Redesigning a small binder against ATP phosphoribosyltransferase

A tyrosine in a surface loop is the landmark of this site on ATP phosphoribosyltransferase from Marinobacter nauticus, the enzyme that begins histidine biosynthesis. Every structure here was computed, and every effect rests on a prediction of how well the two chains meet, with nothing measured.

The target sequence: MTDSITIALSKGRILEETLPLLAEAGIELVDDVKKSRKLVFPTTDPNVRILIIRATDVPTYVQYGGADLGVTGKDVLMEHGGDGLYEPLDLNISRCRLMTAGKKGEQPPAGRIRVATKFVNLARRYYAAQGRQADIIKLYGAMELAPILNLADEIVDIVDTGNTLKANGLEPRELIDHISSRLVVNRASMKMKHGQINPIIEKMSAAVERRRDS

The starting binder, a 71-residue miniprotein: QDPDMDRWFRFLAKAFKMGLLKYSEFLENIEGKDLGEFEEWLRSNGEEDLLREMRESETEEDREYRERLLQ

Predicted starting complex, target first:
């Protein structure tokens, strides 16, 4: 009996940028994922399948064994917390910054601060580590408008170019972390399927290193 | 009803009413799974006029983007 390996990916930039790295490990899609409503796809490796799910669901699927490996952003992993996951490789793709931001020219309050974000757990930990009391207000998008509408004093969000912040009269304040896509592995799978998983990790790691050198 | 989603939908509706959020910007800030829920929320909360105004402002580019979100 051959154990199958399931790799969880999400459509869009993660899929587009991860596929070349997987190809270096002999893992290529045989079907057109972009136009399909299917969730599970075979690959050129008969022991490996791709599961297409939302990026935010990847850590949970990997944690509980719905997939053996997964690729998602570090921001998603920080929000999840990382329990039950092994994070062996930074793929160095889909790079951005996780930052605090607020209205241009304004100082955050000295005391308790209202923070709008979709990254509730991450923000709670960040402000606690800073010794600050924060009221976290969960929003799912358009966080840039929260300070404008006086719903929050700061936001925590992904910042790529900063153009959206500038267009809304905001400025970045503090860098929380540099974000890139990470390969994660189910801890039990790493122990039980090491012979199948470790070569994938090694070949993807080599591919990442070659791309850094170019 | 998820109270965090209700708060976010109310926030979005307020932003639209104040002219702070264009339809194209809304589409960039919502996932396909939530779009139908937001439309239903607007109907359930007496905001059918707002929904109509939003859809009437949709350009061809916006329509193409919305269709991709729903795939």
């Amino acid at each position: 009996m051959t154990d199958s390996i399931t790799i969880a990916l999400s459509k869009g930039r993660i899929l587009e940028e991860t596929l070349p790295l997987l190809a270096e490990a002999g893992i290529e899609l045989v079907d057109d994922v972009k136009k399909s409503r299917k969730l599970v796809f075979p690959t050129t490796d008969p022991n490996v399948r791709i599961l297409i799910i939302r990026a935010t669901d990847v850590p949970t699927y990997v944690q509980y064994g719905g997939a053996d490996l997964g690729v998602t952003g570090k921001d998603v992993l920080m929000e999840h917390g990382g329990d039950g996951l092994y994070e062996p490789l930074d793929l160095n793709i889909s790079r951005c910054r996780l930052m605090t931001a607020g209205k241009k020219g304004e100082q955050p309050p000295a005391g308790r601060i209202r923070v709008a974000t979709k990254f509730v757990n991450l923000a709670r930990r960040y402000y606690a580590a800073q010794g600050r009391q924060a009221d976290i207000i969960k929003l799912y998008g358009a966080m840039e408008l929260a300070p404008i509408l006086n719903l929050a004093d700061e936001i925590v969000d992904i910042v790529d170019t900063g153009n959206t912040l500038k267009a809304n009269g905001l400025e970045p304040r503090e860098l929380i972390d540099h974000i890139s896509s990470r390969l994660v592995v189910n801890r039990a799978s790493m122990k039980m399927k090491h012979g199948q998983i470790n070569p994938i990790i090694e070949k993807m790691s080599a591919a990442v290193e070659r791309r850094r050198d170019s | 009803q998820d109270p965090d989603m209700d708060r976010w939908f109310r926030f979005l509706a307020k932003a639209f009413k104040m002219g702070l959020l264009k339809y194209s910007e809304f589409l960039e800030n919502i996932e396909g799974k939530d779009l139908g829920e937001f439309e239903e929320w607007l109907r359930s909360n007496g905001e059918e006029d707002l929904l109509r105004e939003m859809r009437e402002s949709e350009t061809e580019e916006d329509r193409e983007y919305r269709e991709r979100l729903l795939q």

On the target, a strand carrying Ile137 and Lys138 led into the loop from Leu139 to Ala142, which holds the tyrosine, Tyr140. A greasy patch followed, made of helical Leu145, Ala146, Ile148 and Leu149, with Leu151 just beyond. The binder laid its first helix along this stretch, with Trp8 against the loop and hydrogen-bonded to the backbone of Gly141. Each round altered the working design, meaning the best one so far. All changes were in the binder.

Round 1. Met5Lys replaced a first-helix methionine that rested against the target's Tyr140. Its predicted consequence for complex formation was a gain, and it was carried forward. Lysine still lay against the ring, although the binder's Asn29 lost hold of target Ala142. Lysine's hydrocarbon stem can cover an aromatic ring while its charged tip stays in water, which may suit this position, but the contacts alone did not explain the gain.

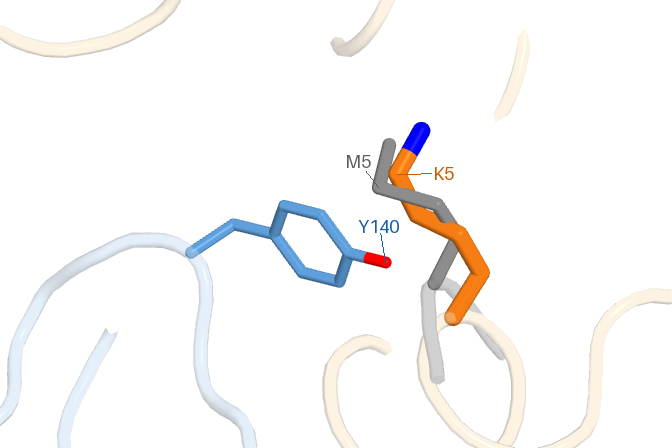
Met5Lys beside Tyr140, with the old side chain in gray, the new one in orange and the target's residues in blue. Dashes in these pictures mark polar contacts in a single prediction; the text counts only contacts that most of the models share.

Round 2. Arg7Glu reversed the charge of a first-helix residue that leaned on the target's Ile137. In this variant the modelled interaction was greatly weakened, and the change was dropped. The binder could no longer be placed reliably. Glutamate is shorter than arginine and cannot donate hydrogen bonds, so it was probably a poor partner for the target's strand.

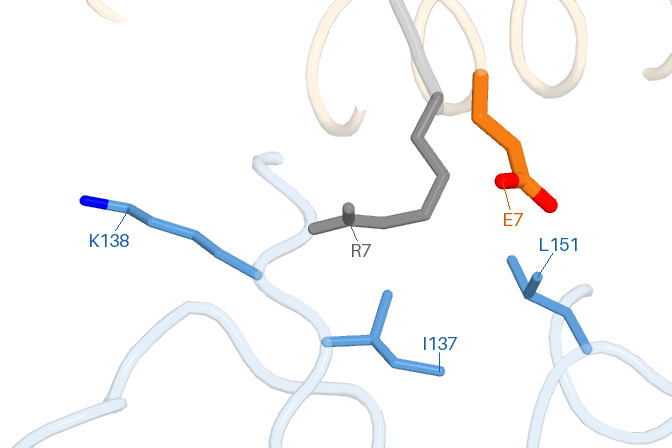
Arg7Glu with the target's Ile137, Lys138 and Leu151.

Round 3. Asp2Asn removed a charge from the binder's opening loop, where the aspartate now only grazed the target's Tyr140. With this change, predicted binding appeared diminished, so Asp2 stayed. Asparagine grazed the tyrosine in much the same way. Since the two are nearly the same shape, the charge may have mattered, perhaps because an acid near the start of a helix tends to stabilize it.

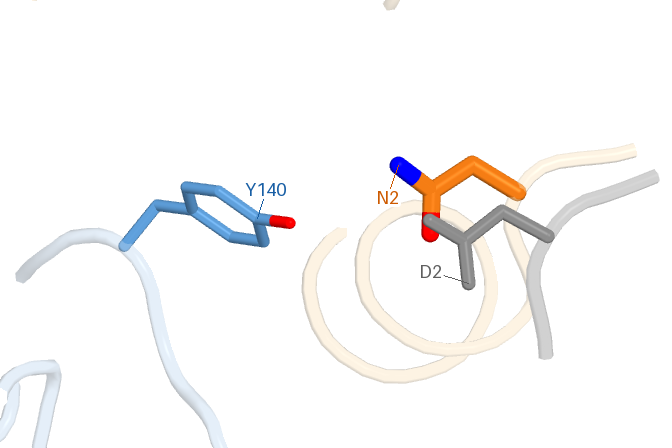
Asp2Asn near the target's Tyr140.

Round 4. Phe11His altered the first-helix residue that sat among the target's Leu139, Ala142, Leu145, Ala146, Leu149 and Leu151. Relative to the working design, the expected affinity was neither clearly raised nor lowered, and the change was not adopted. Histidine kept most of the packing, lost Leu149 and hydrogen-bonded to the backbone of Ala142. The new bond may have offset the cost of putting a polar ring in a greasy pocket.

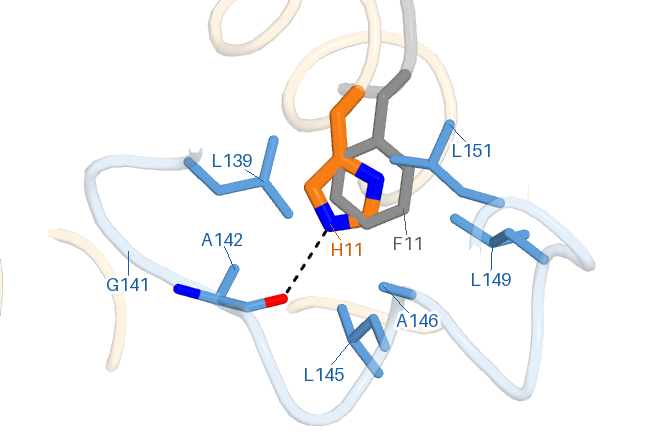
Phe11His among the target's Leu139, Ala142, Leu145, Ala146, Leu149 and Leu151.

Round 5. Phe11Met exchanged the ring in that same pocket for an unbranched, nonpolar chain. The computed result was a gain in complex formation, and Met11 joined the working design. Methionine reached all of phenylalanine's partners except Leu149. Elsewhere, the binder's Asp2 hydrogen-bonded to Tyr140, and its Ala15 met Leu145 as its Leu20 left that residue. A flexible side chain probably filled the pocket while letting the helix settle more comfortably.

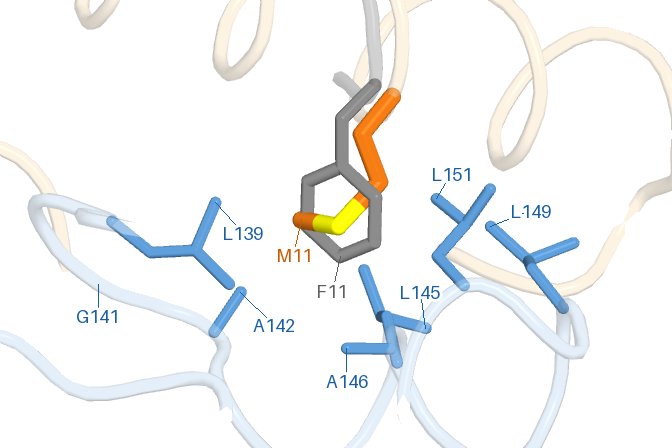
Phe11Met among the target's Leu139, Ala142, Leu145, Ala146, Leu149 and Leu151.

Round 6. Asp4Glu lengthened a first-helix acid that lay against the target's Lys138 and Tyr140. The predicted interaction was weakened, and the working design stood. Glutamate kept Lys138 but lost the tyrosine. The charge was unchanged, so the extra carbon probably carried the acid beyond the spot where it could meet both.

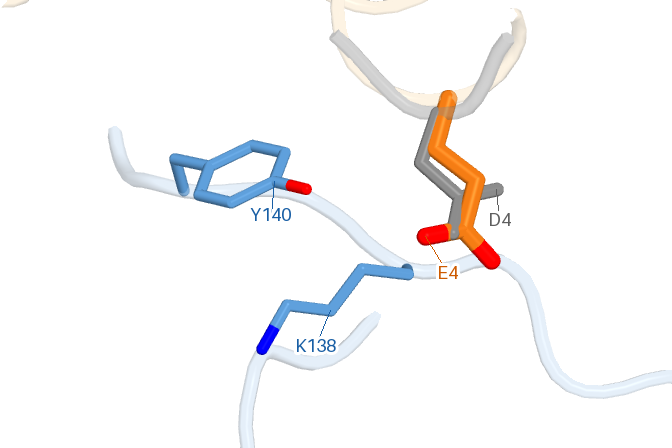
Asp4Glu with the target's Lys138 and Tyr140.

Round 7. Asp4Thr put a neutral, branched residue in place of the same aspartate beside Lys138 and Tyr140. In its presence, modelled binding appeared sharply diminished, and it was discarded. Threonine hydrogen-bonded to Tyr140 but left Lys138. Two other hydrogen bonds vanished, from binder Asp2 to Tyr140 and from binder Arg7 to the Lys138 backbone. Together with round 6, this suggested that both the charge and the short reach of aspartate helped organize this end of the interface.

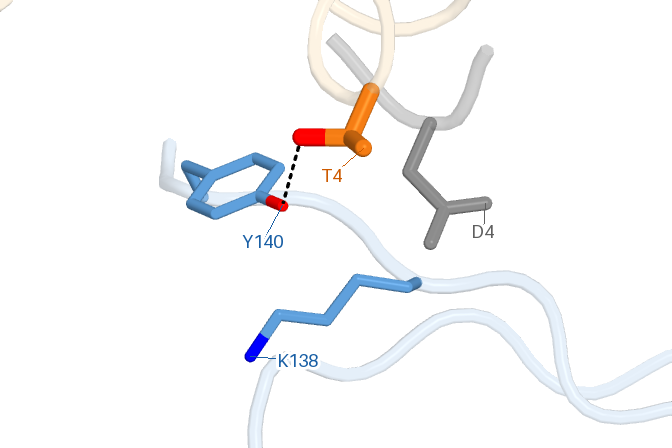
Asp4Thr with the target's Lys138 and Tyr140.

Round 8. Met11Val shortened the residue that filled the pocket lined by the target's Leu139, Ala142, Leu145, Ala146 and Leu151. The expected affinity fell far below that of the working design, which kept its methionine. Valine reached only Leu145 and Leu151. Being nonpolar was apparently not enough: a short, branched side chain probably left the pocket partly empty, and it also suits a helix less well.

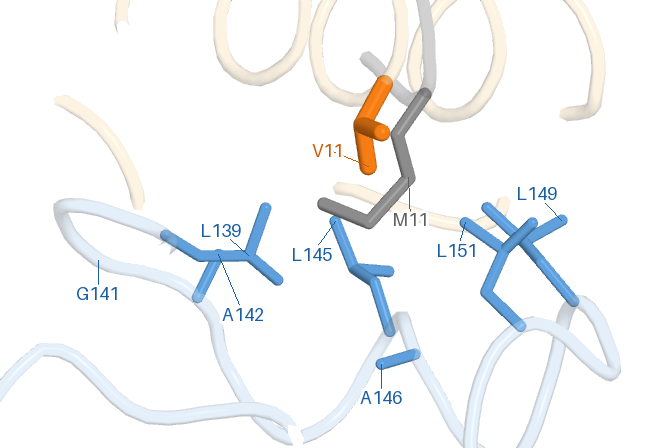
Met11Val among the target's Leu139, Ala142, Leu145, Ala146, Leu149 and Leu151.

Round 9. Ala15Ile enlarged a first-helix residue whose methyl group touched the target's Leu145. The predicted consequence was a large loss, and the change was set aside. No dependable arrangement of the complex emerged. The two chains likely came too close here to admit a bulky side chain, even a greasy one facing leucine.

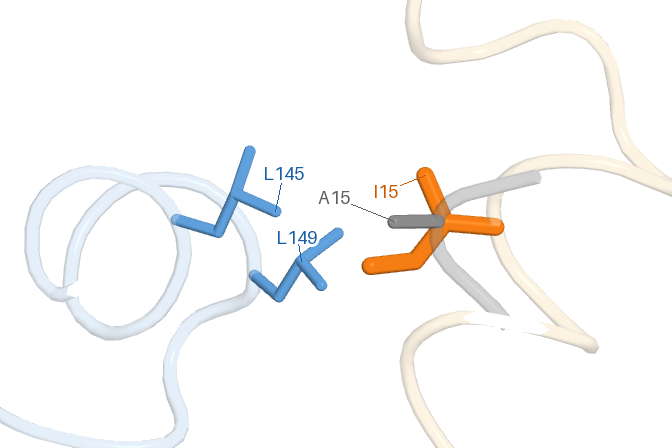
Ala15Ile facing the target's Leu145 and Leu149.

Round 10. Leu21Trp placed a large ring in the loop after the first helix, where leucine had only brushed the target's Leu145. In this variant the computed interaction was weakened, so Leu21 remained. Tryptophan rested against both Ala142 and Leu145, and the added contact therefore did not explain the result. Accommodating the ring may have strained the binder's loop.

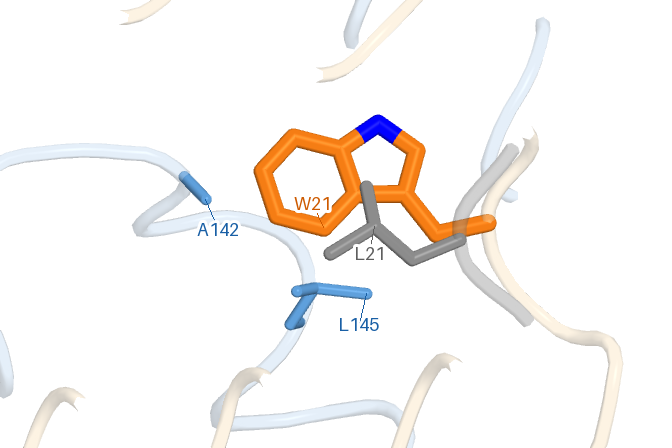
Leu21Trp with the target's Ala142 and Leu145.

Round 11. Leu21Ile swapped that leucine, with its light touch on Leu145, for its isomer. Predicted binding appeared essentially unaffected, and the working design was left alone. Isoleucine sat more firmly against Leu145, to no evident benefit. The position seemed content with a medium-sized aliphatic residue of either shape.

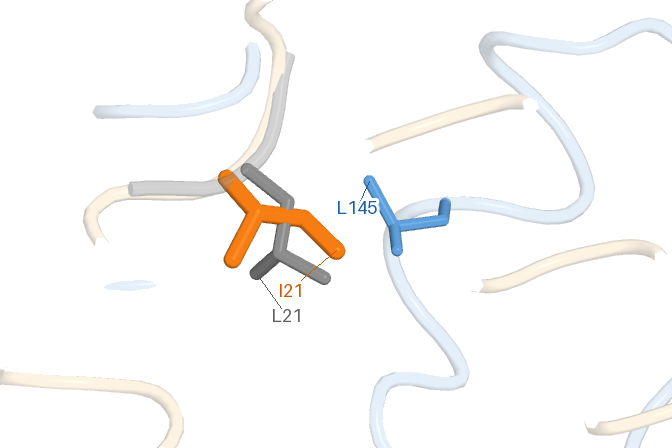
Leu21Ile beside the target's Leu145, with the old binder laid onto the new pose.

Round 12. Asp2Ala trimmed the opening-loop aspartate, which had been hydrogen-bonded to the target's Tyr140 since round 5. The expected affinity was lowered, and the change was not kept. Alanine made no lasting contact, and the bond from binder Arg7 to the Lys138 backbone also disappeared. As in round 3, removing the acid carried a cost, perhaps because it steadied the start of the helix as well as meeting the tyrosine.

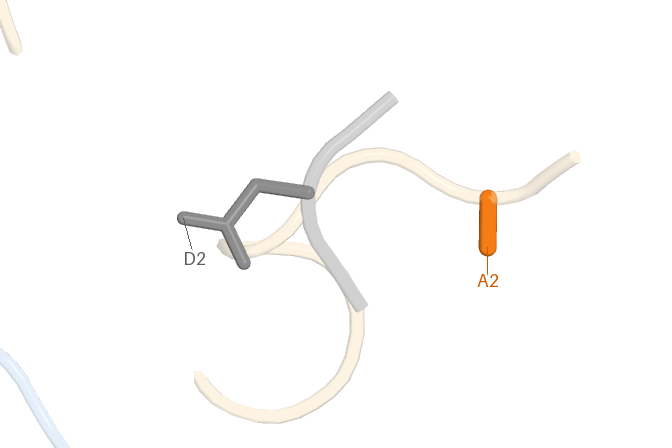
Asp2Ala, with the old binder laid onto the new pose and no target residue near enough to be drawn.

Round 13. Arg7Met replaced the arginine that lay along the target's Ile137 and hydrogen-bonded to the backbone of Lys138. The modelled effect on complex formation was a loss, so Arg7 was retained. Methionine only skimmed Ile137 and Leu139, while the binder's Asp2 lost its bond to Tyr140 and its Asp4 came away from Lys138 and Tyr140. Neither methionine nor glutamate can donate arginine's hydrogen bond, which suggested that this bond helped hold the neighboring contacts in place.

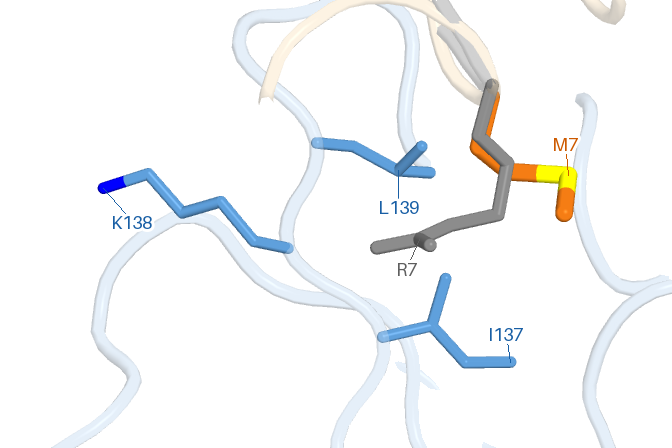
Arg7Met with the target's Ile137, Lys138 and Leu139.

Round 14. Ala15Gly and Phe16Met were made together in the first helix, where Ala15 touched the target's Leu145 and Phe16 had no regular target contact. In this variant the predicted interaction was strengthened, and both changes were carried forward. Gly15 lay lightly against Leu145 and Leu149, Met16 stayed clear of the target, and Asn29, in the binder's second helix, regained its packing and backbone hydrogen bond with Ala142. Glycine may have allowed a closer approach, or methionine may have eased the binder's own packing. Neither was tested alone, so the credit could not be assigned.

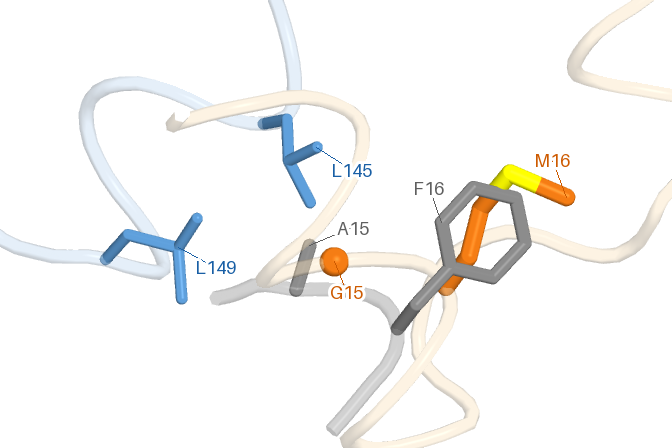
Ala15Gly and Phe16Met, with the target's Leu145 and Leu149.

Round 15. Gly15Asn and Glu31Ile altered the glycine skimming the target's Leu145 and Leu149 and a loop glutamate in faint contact with its Arg54. With this pair, computed binding appeared greatly diminished, and neither was adopted. The binder's position became uncertain. Crowding at position 15 would agree with round 9, but losing an acid near Arg54 could also have contributed.

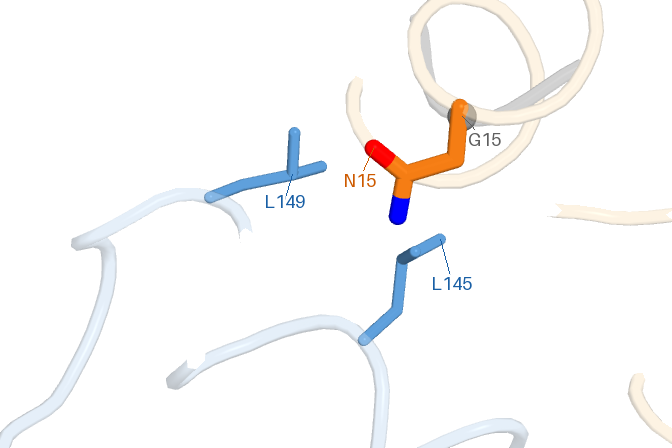
Gly15Asn facing the target's Leu145 and Leu149, with the variant laid onto the earlier design's pose.

Round 16. Met11Phe returned the original ring to the pocket where methionine met the target's Leu139, Ala142, Leu145, Ala146 and Leu151. The expected affinity was lowered greatly, and Met11 stayed. Phenylalanine kept those partners and added Leu149, but the binder's Lys14 lost Leu149 and its Leu20 lost Ile148. The rigid ring may have propped its neighbors off the target. The gap between the two residues was wider than in round 5, hinting that the changes at positions 15 and 16 had left less room for a ring.

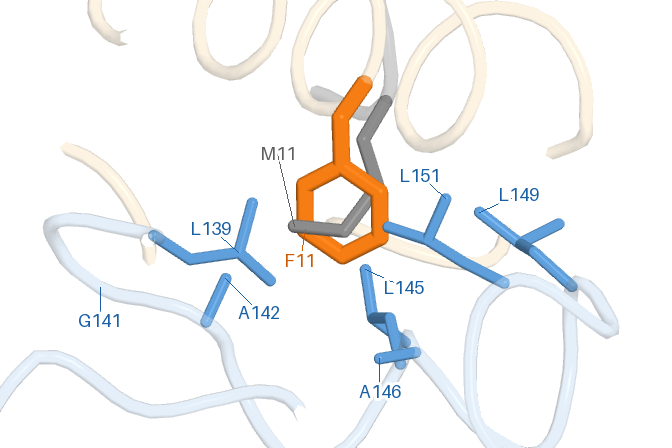
Met11Phe among the target's Leu139, Ala142, Leu145, Ala146, Leu149 and Leu151.

Round 17. Met11Arg put a long, charged side chain where methionine nestled in that nonpolar pocket. The predicted outcome was a large loss in complex formation, and the change was rejected. No trustworthy placement of the binder was found. Arginine had the reach and flexibility, but burying its charge among leucines and alanines was probably too costly.

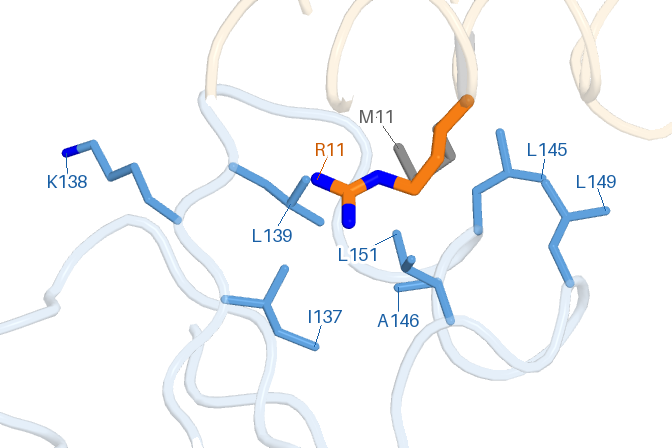
Met11Arg near the target's Leu139, Leu145, Ala146, Leu149 and Leu151, with the variant laid onto the earlier design's pose.

Round 18. Glu31Pro replaced the loop glutamate that just reached the target's Arg54. The modelled interaction was weakened, so Glu31 remained. Proline made no persistent contact, and the binder's Asn29 lost its packing and hydrogen bond with Ala142. The binder's Lys33 no longer sat close to the like-charged Arg54, but any relief was insufficient. Proline's rigid backbone may have reshaped the loop, and the lost negative charge may also have counted.

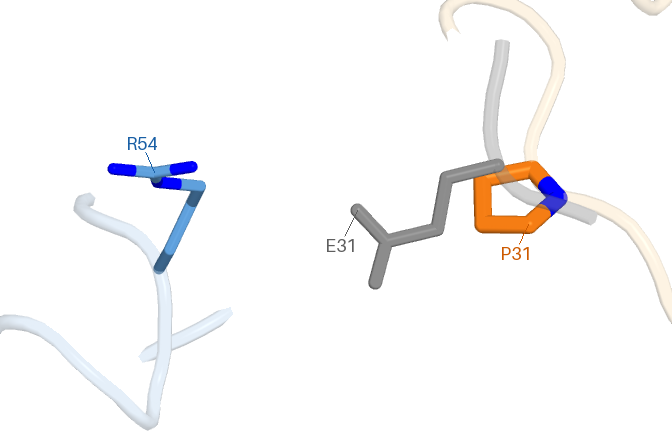
Glu31Pro near the target's Arg54.

The best design overall came from round 14 and carried Met5Lys, Phe11Met, Ala15Gly and Phe16Met. It was predicted to bind far better than the starting design, and its interface was modelled with confidence.

Its sequence: QDPDKDRWFRMLAKGMKMGLLKYSEFLENIEGKDLGEFEEWLRSNGEEDLLREMRESETEEDREYRERLLQ

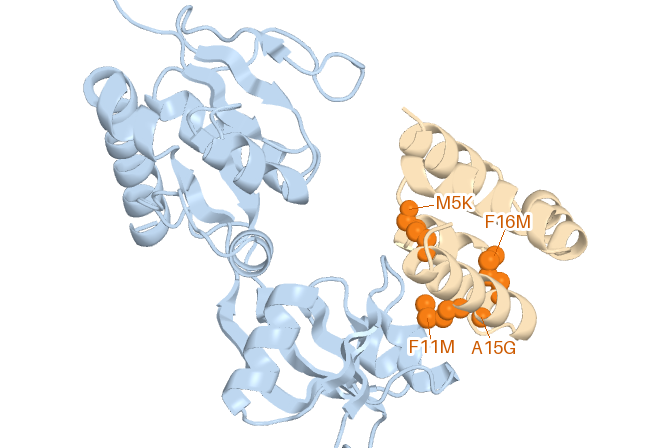
The final complex, with the target in pale blue, the binder in pale orange and the side chains that differ from the start as orange spheres.

What the predictions favored was a helix fitted closely along the target from Ile137 to Leu151. At the Tyr140 end, they favored a short acid at binder position 4, lysine over methionine at 5, and arginine at 7 to bond with the Lys138 backbone. Aspartate was also preferred at 2, although it was not a steady contact in the final model. Trp8 lay against the tyrosine's loop, and Lys14, Met18 and Leu20 covered Leu149, but none of these was varied.

At the greasy patch, the predictions favored a long, flexible, nonpolar side chain at position 11, very little bulk at 15 (glycine, tested only alongside Met16) and a medium aliphatic residue at 21. They disfavored a short branched residue, a charge or a phenyl ring at 11, isoleucine at 15, tryptophan at 21 and proline at 31, as well as every replacement tried for Asp2, Asp4 and Arg7. On this target, a side chain that touched more was not necessarily better, and the favored ones generally let their neighbors stay in contact.